# Reading a helix against a PadR-family domain, one substitution at a time

The target is the N-terminal domain of a PadR-type transcription regulator from Ignavibacteria, a member of a family that controls genes by binding DNA. The binder is a designed miniprotein of 81 residues.

Target sequence: MKFLSRKEELILLTIWKLKNNAYGVTIREQIADSTGKYWSIGAVYDVLDRLVSKGYLYAESSQPTAERGGKSKRFYFLTKKGHNLLLEIKSLEESMWADLPSPLLKKS

Starting design: SSAALAALRRKRRRYERHMRRLRRRLRRRLAGDDDDDDDDDDEEAAALFGLSPNFSPEVKLGYLSDMEDLFDIMEAELEAQ

Here is the predicted structure of the unmutated complex.
Amino acid sequence: MKFLSRKEELILLTIWKLKNNAYGVTIREQIADSTGKYWSIGAVYDVLDRLVSKGYLYAESSQPTAERGGKSKRFYFLTKKGHNLLLEIKSLEESMWADLPSPLLKKS
Amino acid sequence: SSAALAALRRKRRRYERHMRRLRRRLRRRLAGDDDDDDDDDDEEAAALFGLSPNFSPEVKLGYLSDMEDLFDIMEAELEAQ
């Protein structure tokens, strides 16, 4: 089983939520909506490039549209490999959360 | 505030000339034109815009397009204040 960093997992889930509308700005905005934290666009692109390199995303540049102010955008999509990895990680996490005992917490 | 908006617009004007030059160079590279000085320009771009020099020209163009959108968004938010 391959492991993802928390940032990589967050980006993949964010792209899944955005369907066909995932590009750097929308990804950044959705992460902020989900987590309350704005990433730099550089940090977003660093994670995107790694995920494409690992085969979990693919990217396409689109023609400009009036809706986006006439600018060409680079869109990102989950691959089947990326989608299946997210499901595998979710299943593992569900197993690890199951049947947790009451925590033994020490008063400090 | 109007002071924060003015500061943002000054920052944007500083970058616009460099963005246009870099975007034009990247489009020439994608078109298969001569690229004899690309490594030095890529390192300057990385320093100025925080771009990785290892990104492909298509990725760099997308990055620059997103930076322009972020300037538009931030200006609109400050104008609404």

Most of the starting design's contacts come from its third helix. On one side, the binder's Tyr63 and Leu70 rest on target helix residues such as Ile41, Tyr45, Val25 and Arg28. On the other, its acidic residues face a basic stretch of the target: Glu58 pairs with Arg74, Glu68 and Asp72 with Lys71, and Asp69 with both Lys71 and Lys73. Asp66 sits between, bonding to Tyr45 and the backbone of Gly24 while pairing with Lys73. Just before this helix, Phe55 reaches Tyr45 and Asp49 from a loop. The first two helices make no listed contact.

Everything below is computed, not measured: a model predicts each structure, and each effect is the difference between the interface scores of two predictions. Substitutions are always made on the best design so far, and they are kept only when the new design scores above it.

## L51M/F55Y

Two loop residues change here: Leu51, which has no steady contact with the target, and Phe55, which lies against the target's Tyr45 and Asp49. What might a methionine and a tyrosine do in their places?

The design scores above the starting one, so both substitutions are carried forward. Tyr55 keeps the contacts with Tyr45 and Asp49, and its side chain adds hydrogen bonds to Asp46, at both the side chain and the backbone. Met51 still touches nothing steadily. The added hydroxyl probably helps, since it gives an aromatic ring a polar partner, though the two changes were made together.

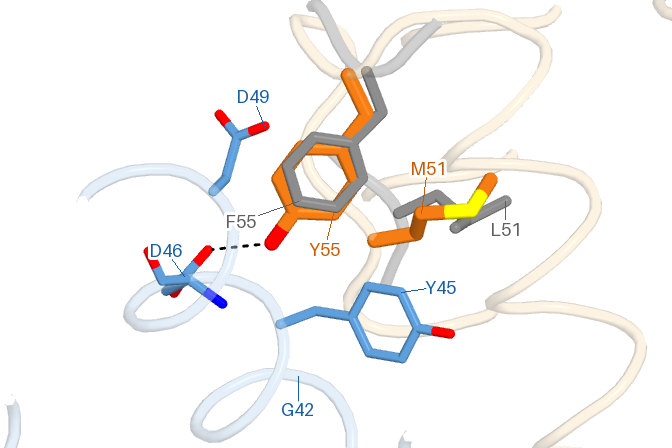
F55Y and L51M in close-up, with the old side chains gray, the new ones orange, and the target's Gly42, Tyr45, Asp46 and Asp49 blue. Here and below, any dashes link polar atoms that lie close in one sampled model; the description keeps to bonds found in a majority of the models.

## G62A/D69E/E77R

All three positions lie on the third helix. Gly62 offers only a backbone hydrogen bond to Tyr45, Asp69 pairs with Lys71 and Lys73, and Glu77 has no steady contact. Does a small methyl, a longer acid and a reversed charge improve matters?

This design also scores above the best so far and replaces it. Ala62 keeps the backbone bond and now touches Arg74. Glu69 holds on to Lys73, gives up Lys71, and gains a hydrogen bond to Tyr23 plus contact with Tyr23 and Val25. Arg77 forms a salt bridge with Glu29 and a hydrogen bond to Tyr38. Lys71 is now paired with Glu68 rather than Asp72. The new opposite-charge pair at Arg77 is a likely contributor, but nothing here separates the three.

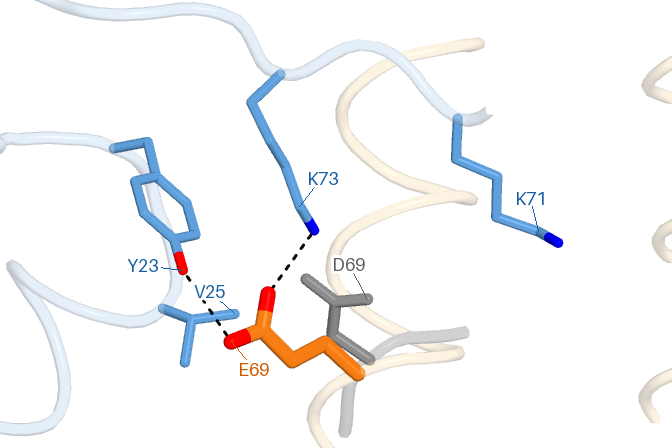
D69E in close-up, with the target's Tyr23, Val25, Lys71 and Lys73.

## Y15A/M67L

Tyr15 is on the first helix, away from the target. Met67 is on the third, only grazing Ile41. Would trimming one and reshaping the other matter?

The score stays level, and the best design so far is unchanged. Ala15 makes no steady contact, just as Tyr15 made none, and Leu67 grazes Ile41 as Met67 did. One greasy side chain has replaced another of similar size, which probably explains why so little shifts at position 67.

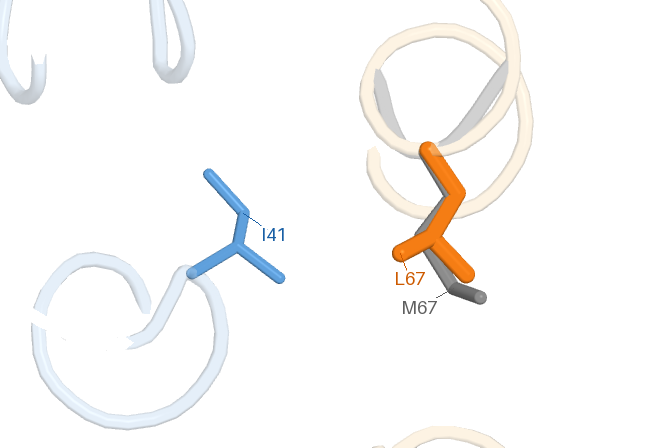
M67L in close-up, beside the target's Ile41.

## R17K/D37G/S52N

Arg17 on the first helix and Asp37 in a loop are both clear of the target, while Ser52, in the loop before the third helix, comes only lightly near Asp46. Can this trio move the score?

It makes next to no difference, and none of the three is kept. Lys17 and Gly37 remain without steady contacts, and Asn52 has the same light touch on Asp46. The larger amide finds no new partner, so an even score is unsurprising.

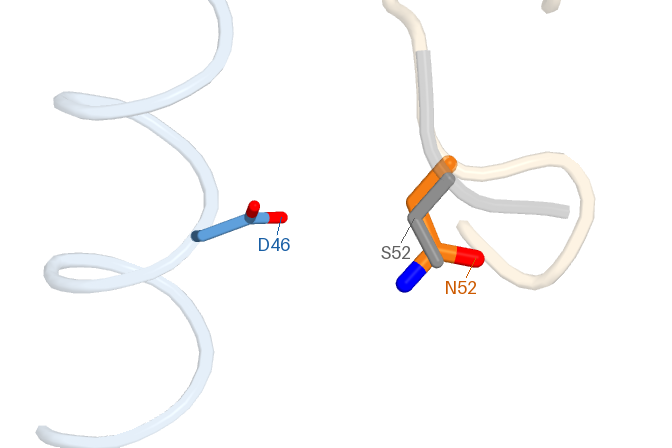
S52N in close-up, near the target's Asp46.

## L26A/E43L/P57D

Leu26 is on the first helix, Glu43 on the second, and Pro57 at the start of the third. None has a steady target contact. What happens when all three change character at once?

The result is about the same as the best design so far, which stands. The new side chains are as uninvolved as the old. The one listed loss is the backbone hydrogen bond from Tyr63 to Tyr45, and the score seems to tolerate it.

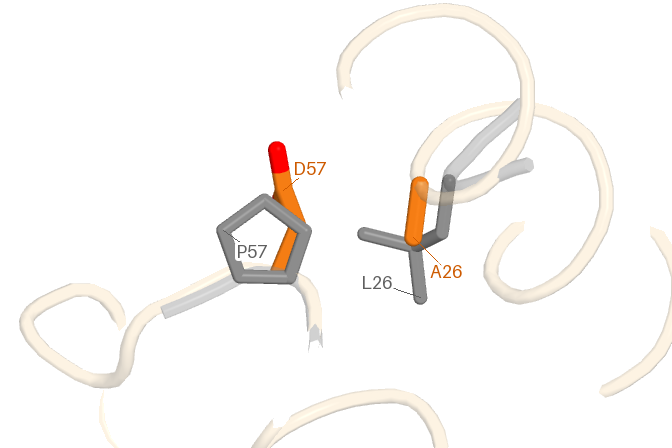
L26A and P57D in close-up, with no target residue near enough to be drawn.

## D41E/E43L

The second helix is the subject again: Asp41 lengthens to glutamate, and Glu43 again becomes leucine. Neither original residue steadily touches the target. Is there anything to gain?

Nothing measurable in the prediction: the score is on a par with the best so far, and the substitutions are dropped. Both positions remain without steady contacts, which is probably why the target side hardly registers the change.

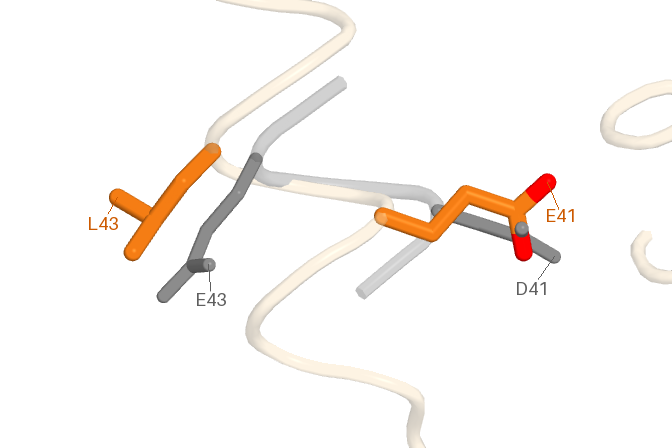
D41E and E43L in close-up, with no target residue near enough to be drawn.

## S65D/D66K

These neighbors sit mid-helix. Ser65 hydrogen-bonds to Lys73 through both backbone and side chain. Asp66 bonds to Tyr45 and the backbone of Gly24, pairs with Lys73, and rests against Gly24, Val25, Ile41 and Tyr45. What if the first gains a negative charge and the second becomes positive?

The design scores far below the best so far, and the binder is predicted in a different pose. Asp65 has no steady contact. Lys66 now lies against Phe3, bonds to the backbone of Leu4 and pairs with Glu9, but comes close to the like-charged Arg6. A plausible reason is that a lysine at 66 would repel Lys73, making the original placement unfavorable.

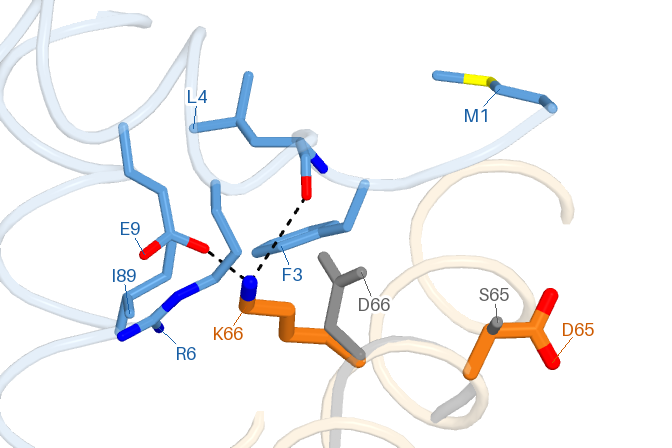
D66K and S65D in close-up, the old binder laid onto the new pose, with the target's Met1, Phe3, Leu4, Arg6, Glu9 and Ile89.

## D33E/A46M

Asp33 is in the loop after the first helix and Ala46 is on the second helix. Neither makes a steady contact. Could a slightly longer acid and a much larger greasy side chain still count?

They do: the design scores above the best so far and takes its place. Yet Glu33 and Met46 also have no steady target contact, and no other contact is listed as changing. The contacts simply don't explain this gain.

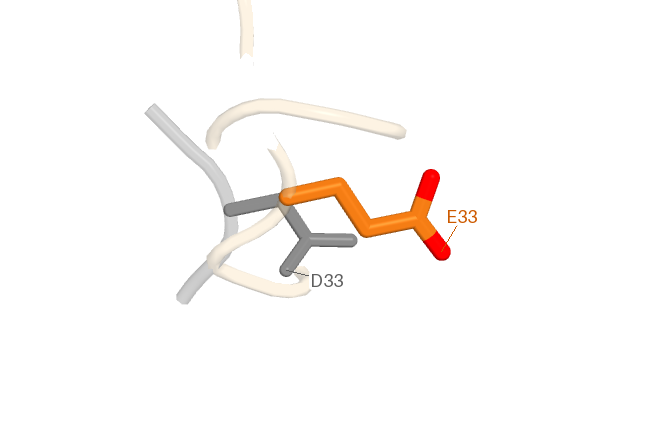
D33E in close-up, with no target residue near enough to be drawn.

## E58G/A62G/Y63L

Three contact residues on the third helix shrink. Glu58 pairs with Arg74 and bonds to Ser61, Ala62 touches Arg74, and Tyr63 covers Ile41, Gly42 and Tyr45 while its side chain bonds to the backbone of Gly42. How much can be pared away?

Not this much, it appears, as the score falls far below the best so far. Gly58 only grazes Arg74, Gly62 keeps just its backbone bond to Tyr45, and Leu63 retains Tyr45 but loses Ile41 and Gly42. Met67 moves onto Ile41. The likely cost is the combined loss of a charge and an aromatic ring, with no way to divide the blame.

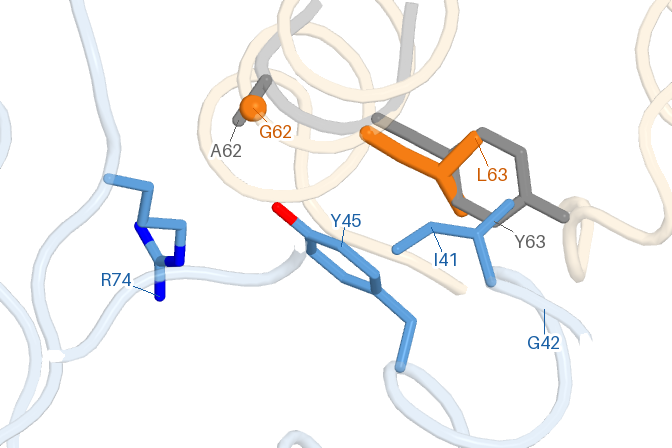
Y63L and A62G in close-up, with the target's Ile41, Gly42, Tyr45 and Arg74.

## G50Y/Y55F

In the loop before the third helix, Gly50 lies lightly near Gly42, and Tyr55 bonds to Asp46 while resting on Tyr45 and Asp49. Does a ring at 50 make up for a hydroxyl removed at 55?

The design scores below the best so far. Tyr50 touches Gly42 no more firmly than glycine did. Phe55 still lies on Tyr45 and Asp49, and now on Asp46, but both hydrogen bonds to Asp46 are gone. Ala62 gains contact with Tyr45 as Tyr63 loses its backbone bond there. Losing the polar link to Asp46 may contribute, though G50Y could too.

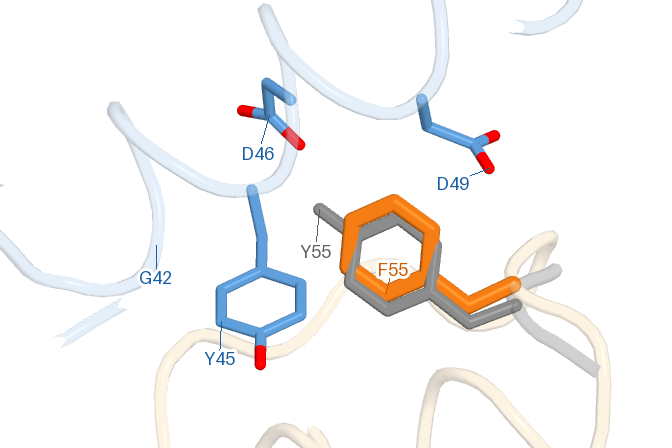
Y55F in close-up, with the target's Gly42, Tyr45, Asp46 and Asp49.

## Y63E/D66N

Now two central residues change character: the aromatic Tyr63 gains a charge, and the charged Asp66 becomes a neutral amide of similar size. Can the site accept the exchange?

The score drops far below the best so far, and the model no longer places the binder with confidence, so new contacts can't be read. The inference rests on what was there before: a charge replaces a ring beside Ile41 and Tyr45, and asparagine can't form Asp66's salt bridge with Lys73.

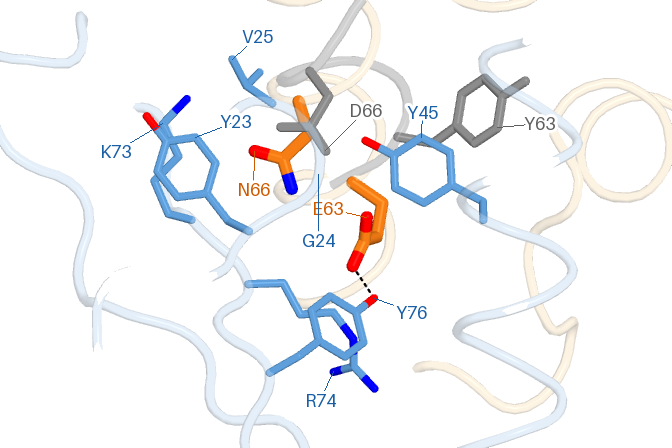
D66N and Y63E in close-up, with the target's Tyr23, Gly24, Val25, Tyr45, Lys73, Arg74 and Tyr76.

## Y55W/E58Y/E69L

Here Tyr55 takes a bigger ring, while Glu58 and Glu69, which pair with Arg74 and Lys73, lose their charges. Is more greasy surface a fair trade?

It isn't in this prediction, which scores far below the best so far. Trp55 keeps Tyr45 and one bond to Asp46, and adds Gly42, but leaves Asp49. Tyr58 only skims Arg74. Leu69 still covers Tyr23 and Val25 without the polar links. Ala62 and Tyr63 also lose their bonds to Tyr45 and Gly42, despite new contacts from Ser65 to Lys71 and Met67 to Ile41. Two missing negative charges opposite a basic surface are a reasonable suspect.

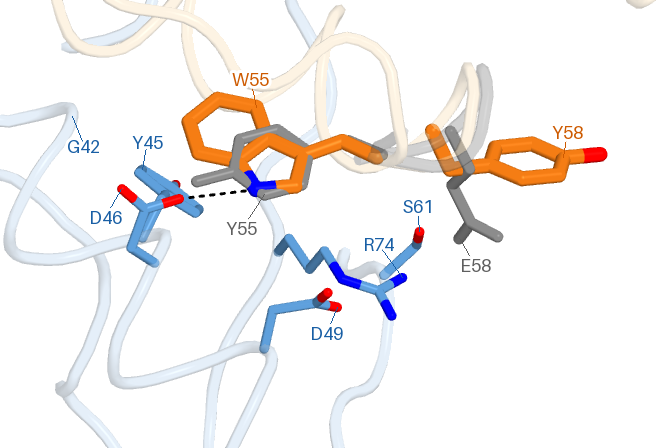
Y55W and E58Y in close-up, with the target's Gly42, Tyr45, Asp46, Asp49, Ser61 and Arg74.

## G50A/S65P/R77S

Gly50 gains a methyl, Ser65 becomes proline in the middle of the helix, and Arg77, which pairs with Glu29 and bonds to Tyr38, is cut to serine. Which contacts survive?

Too few, judging by a score far below the best so far. Pro65 keeps the backbone bond to Lys73 and touches Lys71, but the side-chain bond is gone. Ser77 reaches nothing steadily, and Ala50 is as marginal as glycine. Ala62 and Tyr63 lose their backbone bonds to Tyr45, and Asp66 its contact with Gly24. Tyr55 and Met67 each gain a contact. Proline fits poorly inside helices, which may account for part of the disturbance.

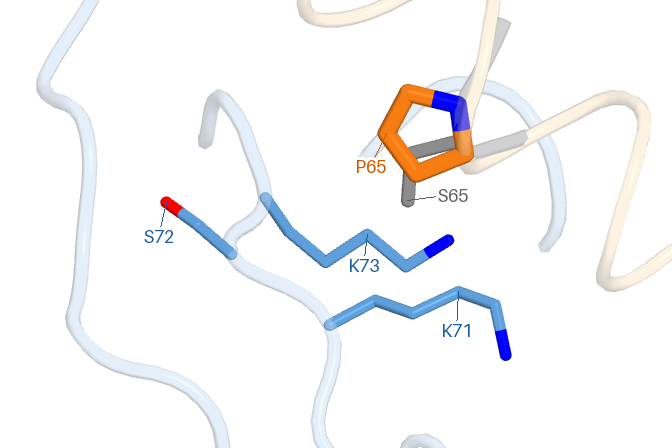
S65P in close-up, with the target's Lys71, Ser72 and Lys73.

## D66E/R77E

Asp66 grows by one carbon while keeping its charge, and Arg77 turns negative. Is the same charge on a longer side chain good enough, with Glu29 now facing another acid?

The design scores below the best so far. Glu66 keeps its bonds to Tyr45 and the backbone of Gly24, but loses the salt bridge with Lys73 and the contact with Ile41, reaching Tyr23 instead. Glu77 has no steady contact. Backbone bonds from Ala62, Tyr63 and Ser65 disappear as well. The extra length at 66 probably fits less neatly, but the reversed charge at 77 may share the cost.

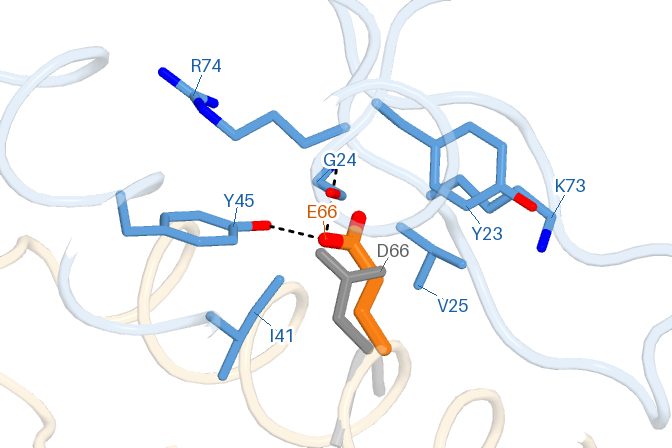
D66E in close-up, with the target's Tyr23, Gly24, Val25, Ile41, Tyr45, Lys73 and Arg74.

## Y55F/E69A

Phenylalanine returns at 55, this time alongside an alanine in place of Glu69, the residue that bonds to Tyr23 and pairs with Lys73. Do two lost polar side chains add up?

Surprisingly little changes: the score is about even with the best so far, which stays in place. Phe55 loses the bonds to Asp46 but keeps its ring on Tyr45 and Asp49, and Ala69 only brushes Val25. Tyr63 and Ser65 lose hydrogen bonds too. The contacts alone would suggest a drop, so they don't explain this result.

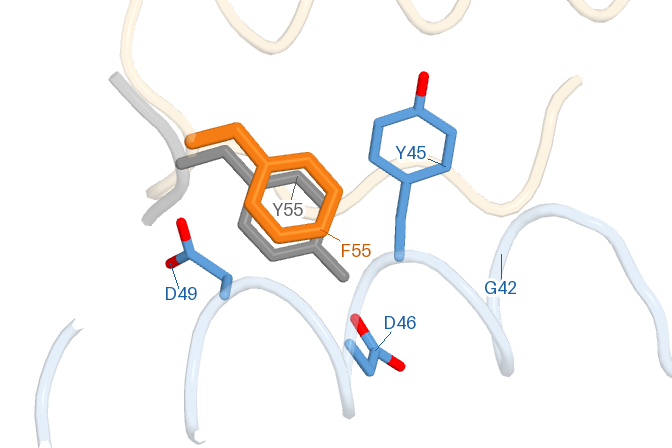
Y55F in close-up, with the target's Gly42, Tyr45, Asp46 and Asp49.

## Y63M/I73Y

Tyr63 gives way to a flexible, greasy methionine, and Ile73, further along the helix and lightly near Val25 and Glu29, becomes tyrosine. Can methionine stand in for the ring?

The score lands far below the best so far. Met63 still covers Ile41 and Tyr45 but loses Gly42 and both hydrogen bonds. Tyr73 has no steady contact. Ala62 and Met67 gain contacts, while Tyr55, Ala62 and Asp66 each lose one. Methionine can't replace tyrosine's polar hydroxyl, a likely part of the cost, with I73Y an unresolved companion.

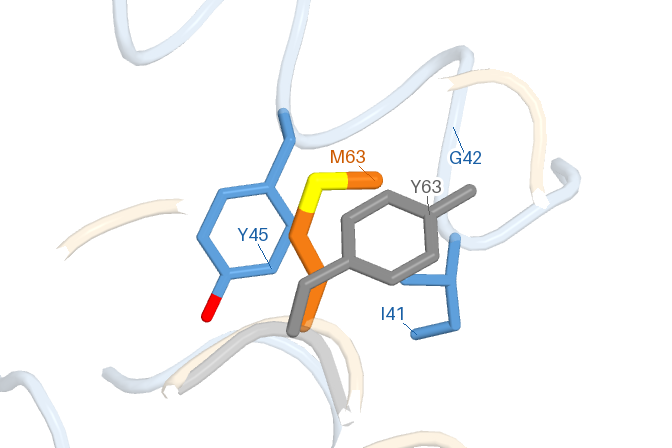
Y63M in close-up, with the target's Ile41, Gly42 and Tyr45.

## D66E/E68M

The longer acid at 66 is back, now with Glu68, the partner of Lys71, made neutral. How does the basic stretch respond?

This design, too, scores far below the best so far. Glu66 again bonds to Tyr45 and the backbone of Gly24, adds the backbone of Arg74, and loses Lys73. Met68 hardly meets Lys71. The backbone bonds of Ala62, Tyr63 and Ser65 are lost once more. Two salt bridges to lysines vanish together, which plausibly weakens the predicted interface.

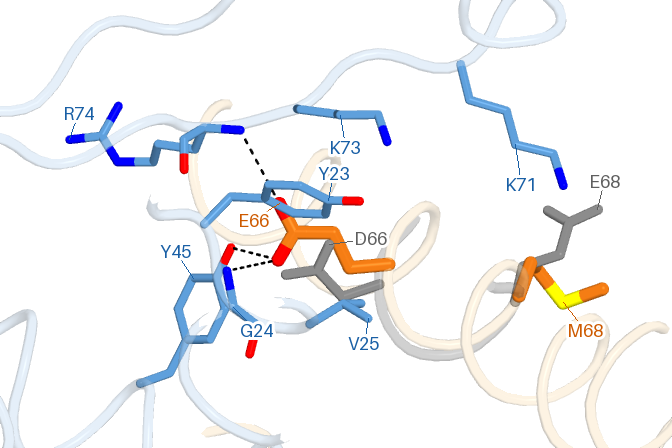
D66E and E68M in close-up, with the target's Tyr23, Gly24, Val25, Tyr45, Lys71, Lys73 and Arg74.

## E58D/Y63D/E68K

Glu58 shortens but stays acidic, Tyr63 becomes a small acid, and Glu68 flips to positive. Which contacts hold?

Only some do, and the score is far below the best so far. Asp58 keeps Arg74 but loses Ser61. Asp63 touches Tyr45 alone. Lys68 sits close to Lys71, where like charges repel. Met67 gains Ile41, and Ala62 loses its backbone bond. The repulsion and the missing ring are both credible causes, and they can't be separated.

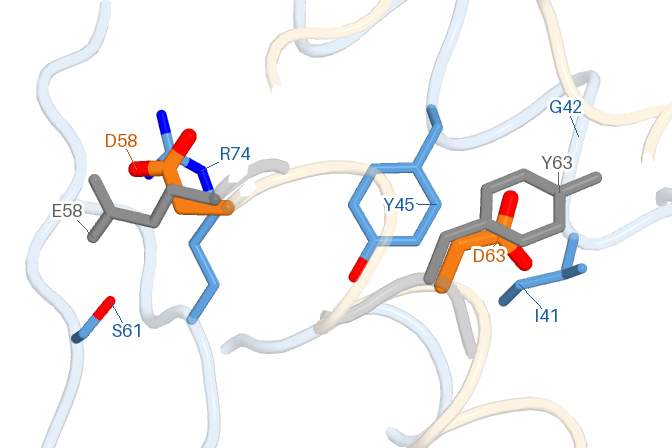
Y63D and E58D in close-up, with the target's Ile41, Gly42, Tyr45, Ser61 and Arg74.

## The design that stands

The overall best is the one that took the lead with D33E/A46M. It also carries L51M, F55Y, G62A, D69E and E77R, and scores far above the starting design, with a confidently predicted interface.

Final design: SSAALAALRRKRRRYERHMRRLRRRLRRRLAGEDDDDDDDDDEEAMALFGMSPNYSPEVKLAYLSDMEELFDIMEARLEAQ

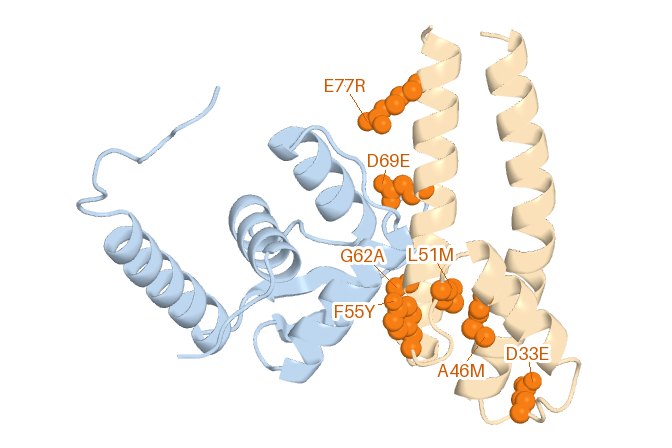
The whole final complex, target pale blue and binder pale orange, with the side chains that differ from the start as orange spheres.

## What this target wants from a binder

The predictions favor a helix that sets a ring and a compact acid against the target's helices and negative charges against its basic stretch, Lys71 to Arg74.

Position 63 calls for tyrosine, next to Ile41, Gly42 and Tyr45. Leucine, methionine, glutamate and aspartate all came with large drops, though always alongside other changes. Position 66 favors aspartate, which reaches Tyr45, Gly24 and Lys73 together. Glutamate, asparagine and lysine all accompanied lower scores, again in company.

Acids suit 58 and 68, facing Arg74 and Lys71. Keeping the charge at 58 as aspartate did not rescue a design with other changes. Glutamate at 69 makes good contacts, but alanine there, paired with Y55F, cost nothing clear. Serine suits 65 beside Lys73, and arginine suits 77 opposite Glu29, while alanine at 62 fits near Arg74. The evidence for each comes from combined substitutions.

An aromatic ring belongs at 55, on Tyr45. Tyrosine's hydroxyl offers a link to Asp46, but its value is uncertain, since phenylalanine scored lower in one pairing and level in another.

What to avoid is positive charge facing the lysines, lost charge along the acidic face, and proline within the contact helix. Positions away from the target mostly tolerate change, yet D33E/A46M shows that a predicted gain can arise where no contact explains it.